User: What are the sequences, and where is the site?

Expert: The target is an ArsR family transcriptional regulator from Herbaspirillum, possibly a single domain of it: MKRDKALMTDILTTLSTFGTSYGDIEKIQTNLTTQNTPPELIQHHLRLLHDRGLVAVDIHQFWRLTDQGYDVVESGGNLGDAPSDATRKARGFDN

The starting binder is an antibody Fv: VH: QVQLQQSGAELVKPGASVKLSCKASGYTLTNNYMNWVRQRPEQGLEWIGWIYFENGETQYNEKFKGKATLTTDTSSSTAYMQLSRLTSEDSAVYFCARGLSFLTFRYWGQGTLVTVSA VL: DIVMTQSPATLSVTPGDRVSLSCRASQSIDDELHWYQQKSHESPRLLIKYASTLQSGIPSRFSGSGSGSDFTLSINSVEPEDVGVYYCQNRNVESVTFGAGTKLELK

Modelled complex:
Amino acid sequence: MKRDKALMTDILTTLSTFGTSYGDIEKIQTNLTTQNTPPELIQHHLRLLHDRGLVAVDIHQFWRLTDQGYDVVESGGNLGDAPSDATRKARGFDN
Amino acid sequence: QVQLQQSGAELVKPGASVKLSCKASGYTLTNNYMNWVRQRPEQGLEWIGWIYFENGETQYNEKFKGKATLTTDTSSSTAYMQLSRLTSEDSAVYFCARGLSFLTFRYWGQGTLVTVSA
Amino acid sequence: DIVMTQSPATLSVTPGDRVSLSCRASQSIDDELHWYQQKSHESPRLLIKYASTLQSGIPSRFSGSGSGSDFTLSINSVEPEDVGVYYCQNRNVESVTFGAGTKLELK
């Protein structure tokens, strides 16, 4: 599956709207801007967001924003680049 | 297409046990919870409990602890519910149900009628 | 446990009527409420998820509203095929409880 940064941002924004502060894949699917996004695609992007430390998940597969995830939503959804460790060290700056 | 196929009707005597099955087909399993729901004649829906396929972890409605025992066979994608020490109060239709995620019952089996009669 | 109280127990209607079914939770469940329809001799069917979101394939005459502890299922113009029992369900991560149901029948 390909990485879709717009979907990653839509997932973060969607999670930020839940009154319970968490949601599972079906609740996320229901509330995404794009209707009927395949659940497998949502799961893939949740894992990518988790890799970035922007979401956390519990044993029942309920997802929530981390503090860093809220920072992204509050900045207007700017994910920035996700460079390799070598590239990140060499640059020394954020995008 | 997701399908939940349940075992056939059971006619049993008081004090017996019965083991019901629910076979899932038609999707790649992620968040693999199977829920069970009882409906007694002319009554509403009662949640019995859930089981997670991969590790067999369960949670039961307190009302059904000691009555129902949930198990799975991951290789056949089948969930089982054993009902113990049956009485006439256990006569009901028993459904299995699940969704794409936890505790949303988008898919339902056809139900299994259990009749407990002397 | 969270108690779900549905009212009325039975609602007799004429095709074309606008109807509303009530579901109340004993404590706040935010929007974690689903509605199901069960027709005679059938398994339940998911109608509304998360209080207000219509499940795919469900006719647009059905709608849901509410949050917190007071929820409503509405049918804009009842059709004969809508006869059945309607259940609400909390989806709180700690427990699952169904309401006792509202039976919708024709006069």
């Amino acid at each position: 599956m390909k990485r879709d940064k717009a979907l990653m941002t839509d997932i973060l924004t969607t999670l930020s709207t839940f009154g319970t502060s968490y949601g599972d894949i079906e609740k996320i699917q229901t509330n995404l801007t794009t209707q009927n996004t395949p659940p497998e695609l949502i799961q893939h992007h949740l894992r990518l967001l988790h890799d970035r430390g922007l979401v956390a998940v519990d044993i029942h597969q309920f997802w929530r924003l981390t503090d860093q995830g809220y920072d992204v939503v509050e900045s207007g959804g700017n994910l920035g680049d996700a460079p390799s460790d070598a590239t990140r060290k060499a640059r020394g700056f954020d995008n | 297409q997701v399908q939940l196929q349940q075992s056939g009707a059971e006619l049993v005597k008081p004090g017996a046990s019965v083991k019901l099955s629910c076979k899932a087909s038609g999707y790649t399993l992620t968040n693999n919870y199977m829920n069970w729901v009882r409906q007694r004649p002319e009554q509403g829906l009662e949640w019995i409990g859930w089981i997670y396929f991969e590790n067999g972890e369960t949670q039961y409605n307190e009302k059904f602890k000691g009555k129902a025992t949930l198990t799975t066979d991951t290789s056949s994608s089948t969930a089982y519910m054993q009902l113990s020490r049956l009485t006439s109060e256990d006569s009901a239709v028993y459904f299995c149900a699940r969704g794409l995620s936890f505790l949303t019952f988008r898919y339902w089996g056809q139900g299994t009628l259990v009749t407990v009669s002397a | 446990d969270i108690v779900m109280t549905q009212s009325p127990a039975t609602l007799s209607v004429t095709p074309g009527d606008r109807v509303s079914l009530s579901c109340r939770a004993s404590q706040s469940i935010d929007d974690e409420l689903h509605w199901y329809q069960q027709k005679s001799h059938e398994s339940p069917r998911l109608l509304i998820k998360y209080a207000s979101t219509l499940q795919s394939g469900i006719p647009s005459r059905f709608s849901g509203s509410g949050s917190g502890s007071d929820f409503t299922l509405s049918i804009n113009s009842v059709e004969p095929e809508d006869v059945g029992v309607y259940y609400c369900q909390n989806r709180n991560v700690e427990s699952v409880t169904f309401g006792a149901g509202t039976k919708l029948e024709l006069k």

The site spans helices (Ile25 to Lys27, Gln29, Thr30, Pro39, Glu40, Gln43, Arg47), loops (Thr20, Tyr22, Asp24, Ile59, His60) and strand residues Gln61 and Phe62. Numbering is sequential along each chain; antibody residues carry VH or VL, and the rest are the target's. All structures and effects are computed, not measured experimentally. Each variant is compared with the reference, the best design so far.

User: What does VH p.Ser101Asn with VL p.Asp31Val/p.Tyr50Ser do?

Expert: These residues, in CDR-H3, L1 and L2, have no assignable contacts, because the starting antibody cannot be placed reliably. The variant underperforms in silico. Its position is also uncertain, so no structural explanation is available.

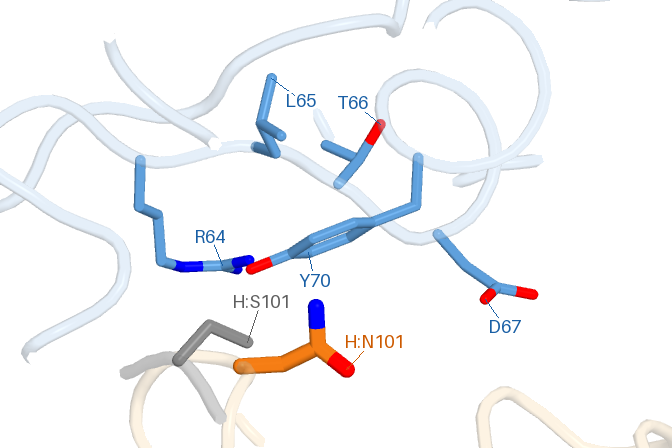
VH p.Ser101Asn near target Arg64 to Asp67 and Tyr70, with the old binder laid onto the new pose (old side chain gray, new orange, target blue). Each close-up shows one of several predicted models, with close polar atoms joined by dashes; the text follows the consensus of the predictions, so the two can differ.

User: And VH p.Thr30Leu/p.Tyr33Phe?

Expert: Both lie in CDR-H1, again without known contacts. Predicted binding is improved, and this becomes the reference. A defined pose emerges, with VH Leu30 against Pro39 and Gln43 and VH Phe33 against His60. The added nonpolar surface may help seat the loop, though neither substitution can be credited alone.

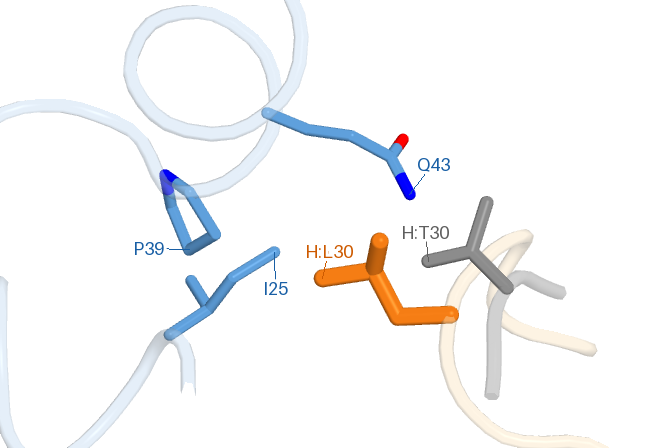
VH p.Thr30Leu with target Ile25, Pro39 and Gln43.

User: What about VH p.Leu100Phe with VL p.Arg91Met?

Expert: VH Leu100 rests on Glu26, while VL Arg91, in CDR-L3, forms a salt bridge with Asp24 and leans on Phe62. The modelled interface improves, so both are kept. VH Phe100 lies against Pro39, and VL Met91 retains Phe62 without the bridge. Glu26 loses a hydrogen bond from VH Ser101 but gains VH Thr104 packing and a VH Arg106 salt bridge. Ring stacking on proline and the new charge pair plausibly outweigh the losses, which include VL Glu32's bridge to Lys27.

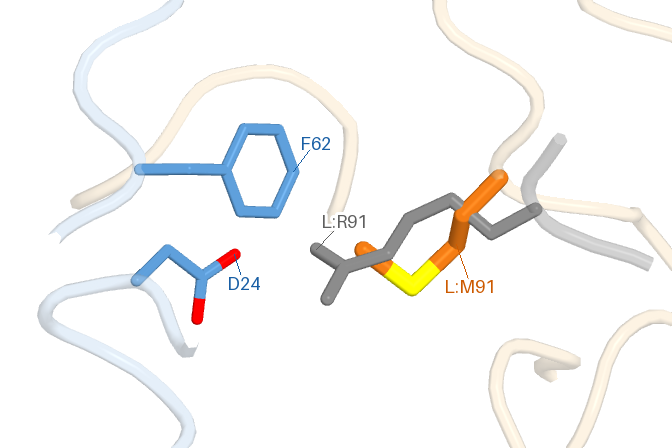
VL p.Arg91Met with target Asp24 and Phe62.

User: How does VH p.Phe100Tyr with VL p.Met91Tyr compare?

Expert: The existing residues contact Pro39 and Phe62, respectively. Predicted affinity is much lower. Both tyrosines keep those partners, but VL Eglu32's packing on Tyr22 disappears. Extra bulk or poorly accommodated hydroxyls could be responsible; the contacts do not explain so large a drop.

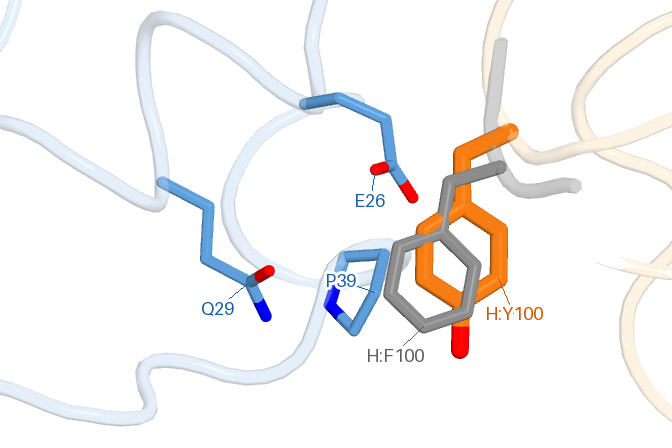
VH p.Phe100Tyr with target Glu26, Gln29 and Pro39.

User: What happens with VH p.Leu30Thr/p.Glu57Lys?

Expert: VH Leu30 covers Pro39, Glu40 and Gln43, whereas VH Glu57, in CDR-H2, has no stable partner. This variant underperforms in silico. Neither new residue holds a contact, although VH Leu29 takes over at Gln43. Lost packing may matter in this setting, but so may the charge reversal.

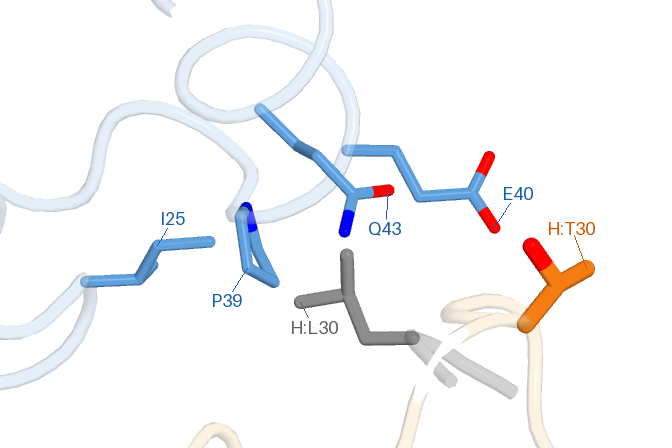
VH p.Leu30Thr with target Ile25, Pro39, Glu40 and Gln43.

User: And VH p.Tyr52Leu with VL p.Asp31Asn?

Expert: VH Tyr52, in CDR-H2, grazes Gln61, and VL Asp31 forms a salt bridge with Lys27. The modelled interface deteriorates sharply. VH Leu52 makes no lasting contact, VL Asn31 only brushes Lys27, and VL Met91 leaves Phe62. Neutralizing the lysine's partner is a likely cost, possibly compounded by losing the aromatic ring.

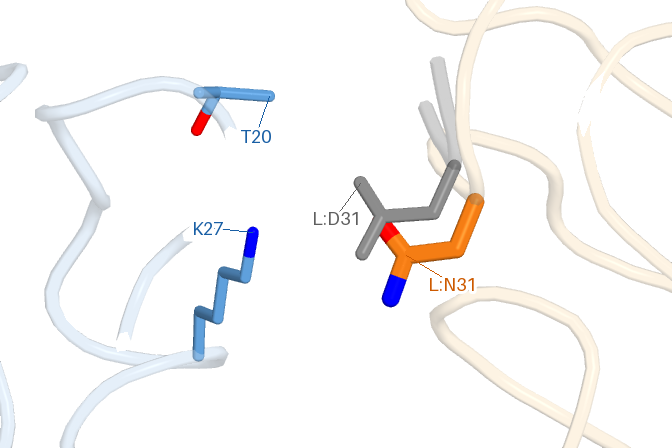
VL p.Asp31Asn with target Thr20 and Lys27.

User: What if VH p.Phe100Tyr is paired with VL p.Met91Arg?

Expert: The reference residues sit on Pro39 and Phe62. Predicted binding is reduced. VH Tyr100 touches Glu26 and Pro39, and VL Arg91 recovers its Asp24 bridge while keeping Phe62. However, VH Leu30 loses Pro39 and VL Glu32 loses Tyr22. The drop is smaller than with the double tyrosine, suggesting that VL position 91 accepts a flexible chain better than that ring.

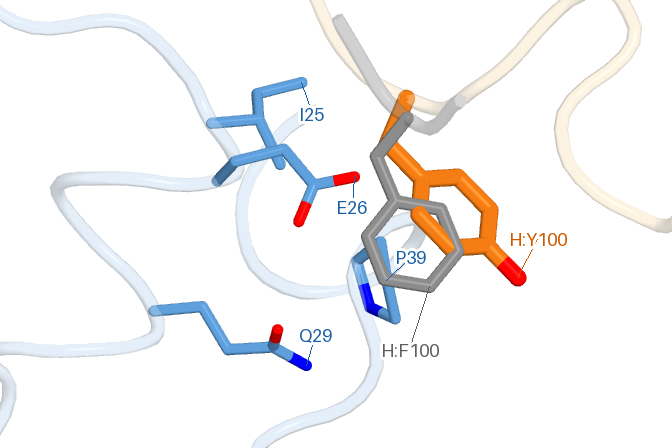
VH p.Phe100Tyr with target Ile25, Glu26, Gln29 and Pro39.

User: How does VH p.Glu57Ser/p.Arg106Lys fare?

Expert: VH Glu57 has no steady partner, and VH Arg106, in CDR-H3, pairs with Glu26. Predicted affinity is lower. Neither replacement engages the target. Lysine keeps the charge yet loses the salt bridge, so arginine's reach and broad guanidinium group probably matter.

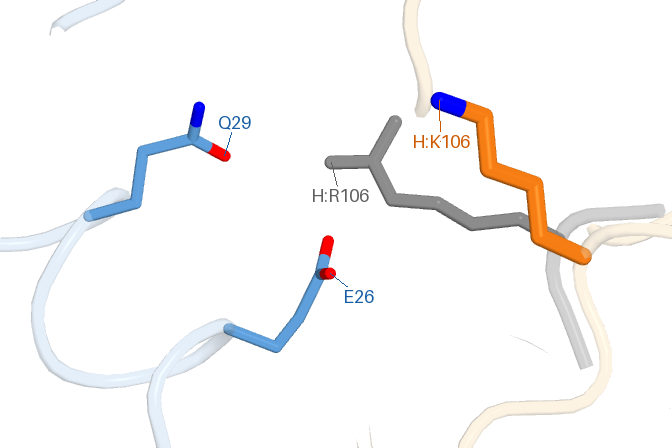
VH p.Arg106Lys with target Glu26 and Gln29.

User: What about VH p.Tyr52His with VL p.Tyr50Glu?

Expert: VH Tyr52 skims Gln61, while VL Tyr50 hydrogen-bonds to Asp24 and lies against Lys27. The variant underperforms badly in silico and can no longer be placed reliably. One plausible cause is exchanging an aromatic hydrogen-bond donor for a negative charge near Asp24 and Glu26.

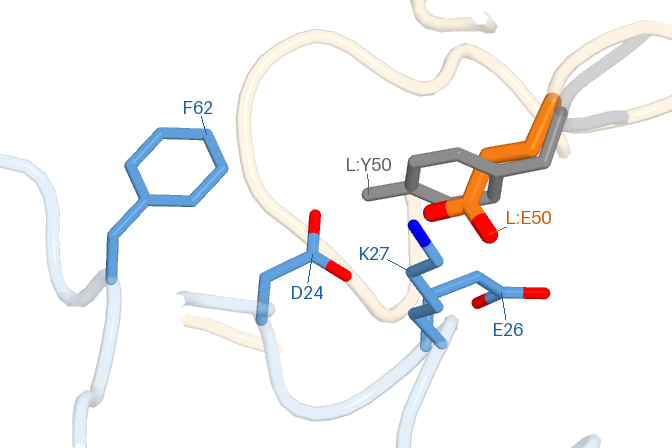
VL p.Tyr50Glu with target Asp24, Glu26, Lys27 and Phe62, the variant laid onto the earlier design's pose.

User: And VH p.Tyr52Leu/p.Phe100Lys?

Expert: VH Tyr52 has its marginal Gln61 contact, and VH Phe100 rests on Pro39. Predicted binding is greatly reduced, with no dependable pose. Lysine may be a poor match for the nonpolar proline. Still, every variant replacing VH Tyr52 falls steeply, so that ring could matter more than its contact implies.

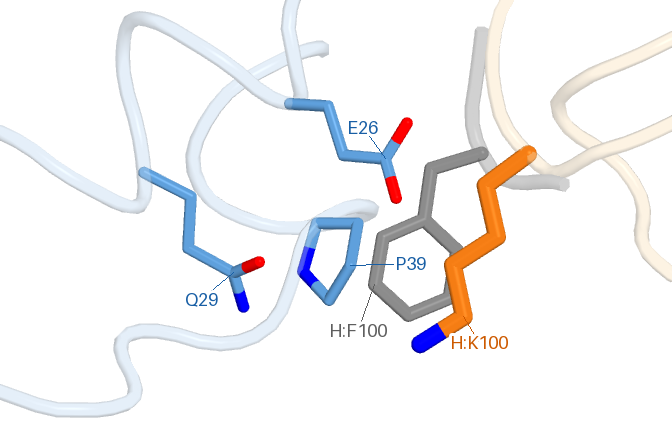
VH p.Phe100Lys with target Glu26, Gln29 and Pro39.

User: What does VL p.Asp30Gly/p.Glu32Arg do?

Expert: In CDR-L1, VL Asp30 touches Thr20, and VL Glu32 both packs against and hydrogen-bonds to Tyr22. The modelled interface deteriorates. VL Gly30 has no persistent contact, VL Arg32 merely grazes Tyr22 and Phe62, and VL Met91 loses Phe62. Removing one side chain and reversing the other's charge seems to loosen this edge.

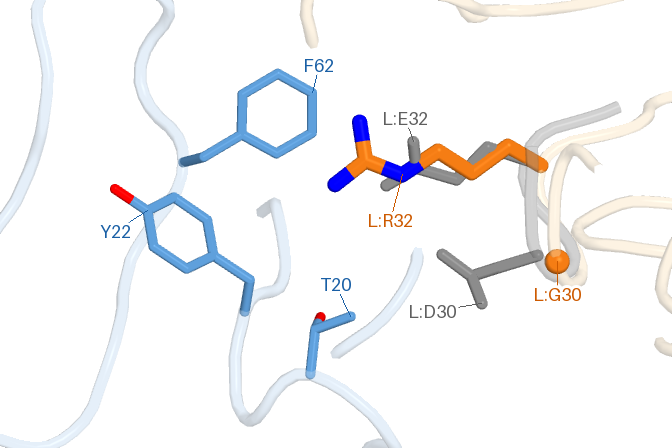
VL p.Asp30Gly/p.Glu32Arg with target Thr20, Tyr22 and Phe62.

User: How about VH p.Phe33Ala with VL p.Asp30Asn?

Expert: VH Phe33 contacts His60, and VL Asp30 contacts Thr20. This variant outperforms the reference in silico and replaces it. VH Ala33 gives up His60, while VL Asn30 stays on Thr20. VH Phe100 adds Gln29, and VH Leu30 loses Glu40. Less bulk may let the loops resettle, or less negative charge may help; the contacts do not decide.

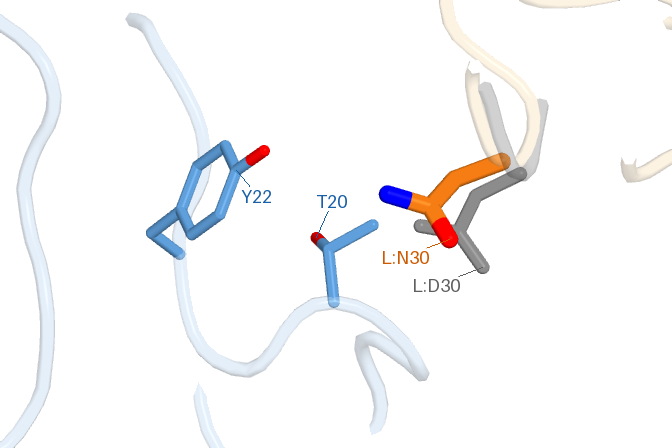
VL p.Asp30Asn with target Thr20 and Tyr22.

User: What comes of VH p.Leu30Thr/p.Glu57Leu/p.Phe102Trp?

Expert: In the current reference, VH Leu30 has no stable contact, VH Glu57 brushes Ile59 and His60, and VH Phe102 lies on His60. Predicted affinity is higher, and all three carry forward. VH Thr30 hydrogen-bonds to Arg47 and makes a backbone hydrogen bond with Gln43, while VH Thr28 engages Glu40 and VH Leu29 meets Gln43. VH Leu57 just grazes Ile59, and the larger ring of VH Trp102 spans His60 and Gln61. Threonine at VH position 30 made no contact earlier, so its value apparently depends on its surroundings.

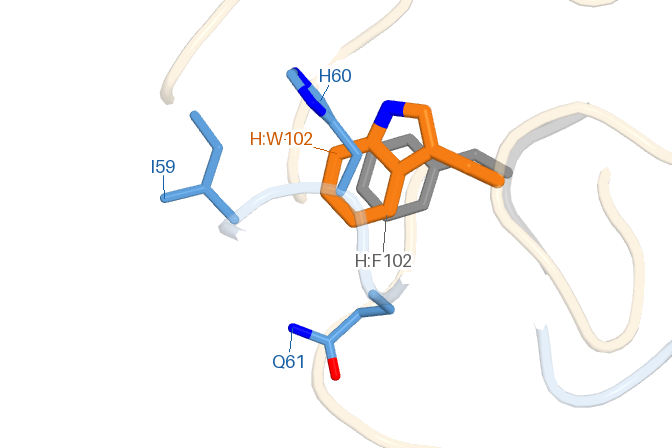
VH p.Phe102Trp with target Ile59, His60 and Gln61.

User: And VH p.Asn31Thr with VL p.Glu32Pro?

Expert: VH Asn31 sits against Gln61, and VL Glu32 holds Tyr22 through packing and a hydrogen bond. The modelled interface deteriorates severely, and the pose becomes uncertain. Proline cannot supply that side-chain bond and may distort CDR-L1, while branched threonine might fit poorly at Gln61.

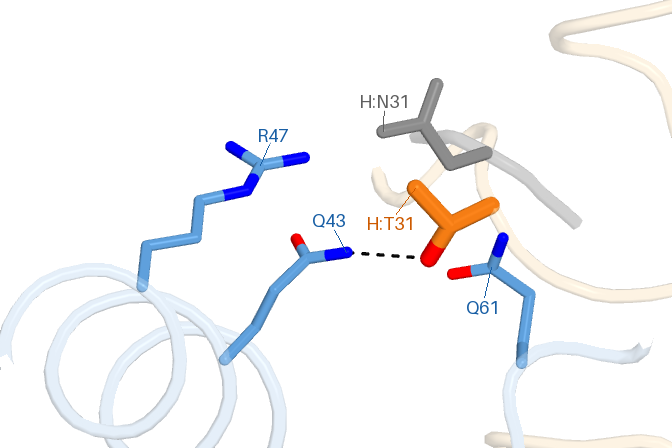
VH p.Asn31Thr with target Gln43, Arg47 and Gln61.

User: What about VH p.Phe100Leu/p.Trp102Phe?

Expert: VH Phe100 covers Gln29 and Pro39, and VH Trp102 covers His60 and Gln61. Predicted binding is reduced. VH Leu100 touches Glu26 and Pro39, VH Phe102 reaches only His60, and VH Ser101 loses its hydrogen bonds to the Ile25 and Glu26 backbone. The larger flanking residues may hold that serine in position.

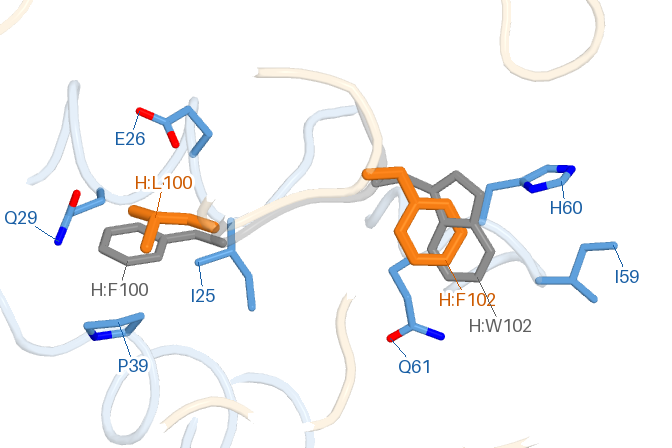
VH p.Phe100Leu/p.Trp102Phe with target Ile25, Glu26, Gln29, Pro39 and Ile59 to Gln61.

User: How does VH p.Ser101Asn with VL p.Thr53Ala fare?

Expert: VH Ser101 nestles against Asp24, hydrogen-bonding to it and to the Ile25 and Glu26 backbone; VL Thr53, in CDR-L2, contacts Thr30. Predicted affinity is far lower. VH Asn101 still touches Asp24 but forms none of those bonds, VL Ala53 scarcely reaches Thr30, and VL Met91 loses Phe62. Asparagine is probably too long to reproduce the small hydroxyl's geometry.

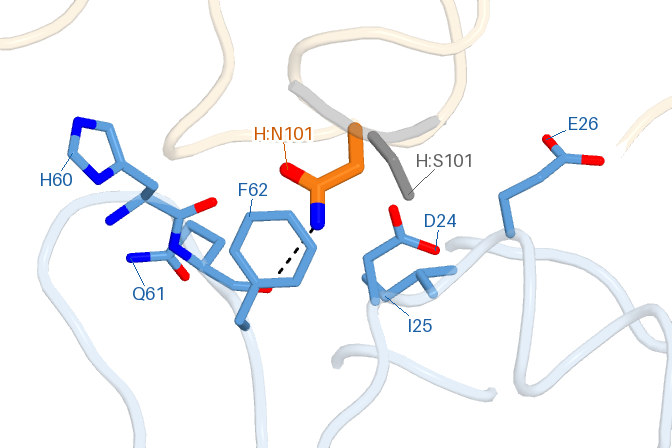
VH p.Ser101Asn with target Asp24 to Glu26 and His60 to Phe62.

User: And VH p.Thr104Gln with VL p.Lys49Arg?

Expert: Both existing residues press against Glu26, and VL Lys49, a framework residue, also forms a salt bridge with it. The variant underperforms heavily in silico, leaving no trustworthy pose. Both replacements are larger, so crowding around Glu26 is a reasonable guess.

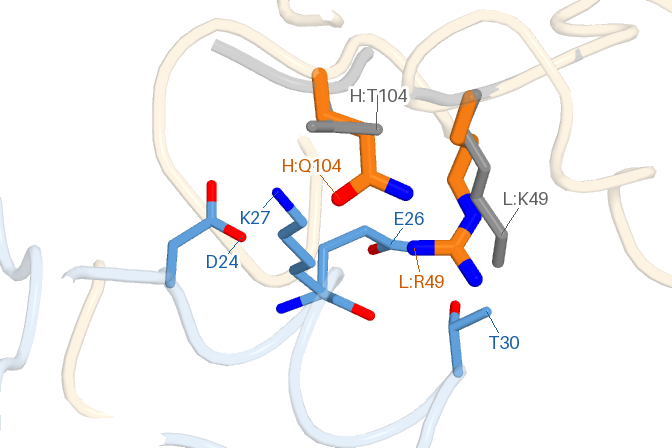
VL p.Lys49Arg and VH p.Thr104Gln with target Asp24, Glu26, Lys27 and Thr30, the variant laid onto the earlier design's pose.

User: Which design is best overall?

Expert: It is the reference carrying VH p.Tyr33Ala/p.Glu57Leu/p.Leu100Phe/p.Phe102Trp and VL p.Asp30Asn/p.Arg91Met, with VH Thr30 restored. It far outperforms the start in silico and has a confidently modelled interface: VH: QVQLQQSGAELVKPGASVKLSCKASGYTLTNNAMNWVRQRPEQGLEWIGWIYFENGLTQYNEKFKGKATLTTDTSSSTAYMQLSRLTSEDSAVYFCARGFSWLTFRYWGQGTLVTVSA VL: DIVMTQSPATLSVTPGDRVSLSCRASQSINDELHWYQQKSHESPRLLIKYASTLQSGIPSRFSGSGSGSDFTLSINSVEPEDVGVYYCQNMNVESVTFGAGTKLELK

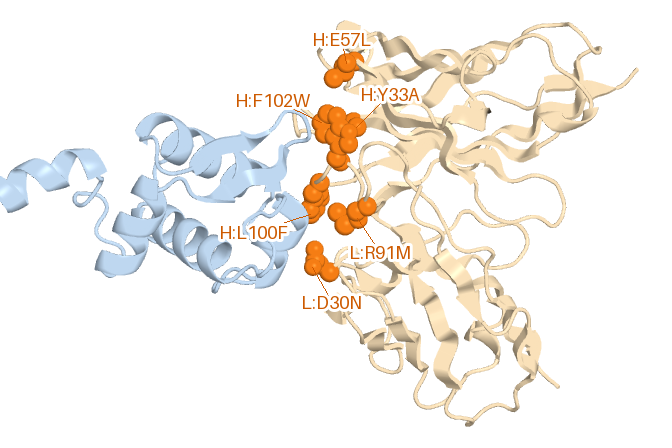
The final complex, with the target pale blue, the binder pale orange and side chains that differ from the start as orange spheres.

User: What does this target want from a binder?

Expert: The predictions favor closely fitted polar partners from Asp24 to Lys27. VH Ser101 offers a small hydroxyl to Asp24 and the adjoining backbone, and VL Tyr50 an aromatic donor. Glu26 takes positive charges from VH Arg106 and VL Lys49, with compact VH Thr104 alongside, while Lys27 takes acidic VL Asp31.

Around this center, they favor nonpolar packing: VH Phe100 on Gln29 and Pro39, VH Trp102 on His60 and Gln61, and flexible VL Met91 on Phe62. At the edges, VH Thr28 and VH Thr30 hydrogen-bond along the helix bearing Glu40, Gln43 and Arg47, and VL Glu32 holds Tyr22.

They disfavor enlarging VH Ser101, crowding Glu26, swapping its arginine and lysine partners for each other's type, and replacing VH Tyr52, VL Tyr50, VL Asp31 or VL Glu32. Tyrosine at VH position 100 or VL position 91 also appears unhelpful. Because the substitutions come in combinations, each single-position preference remains an inference.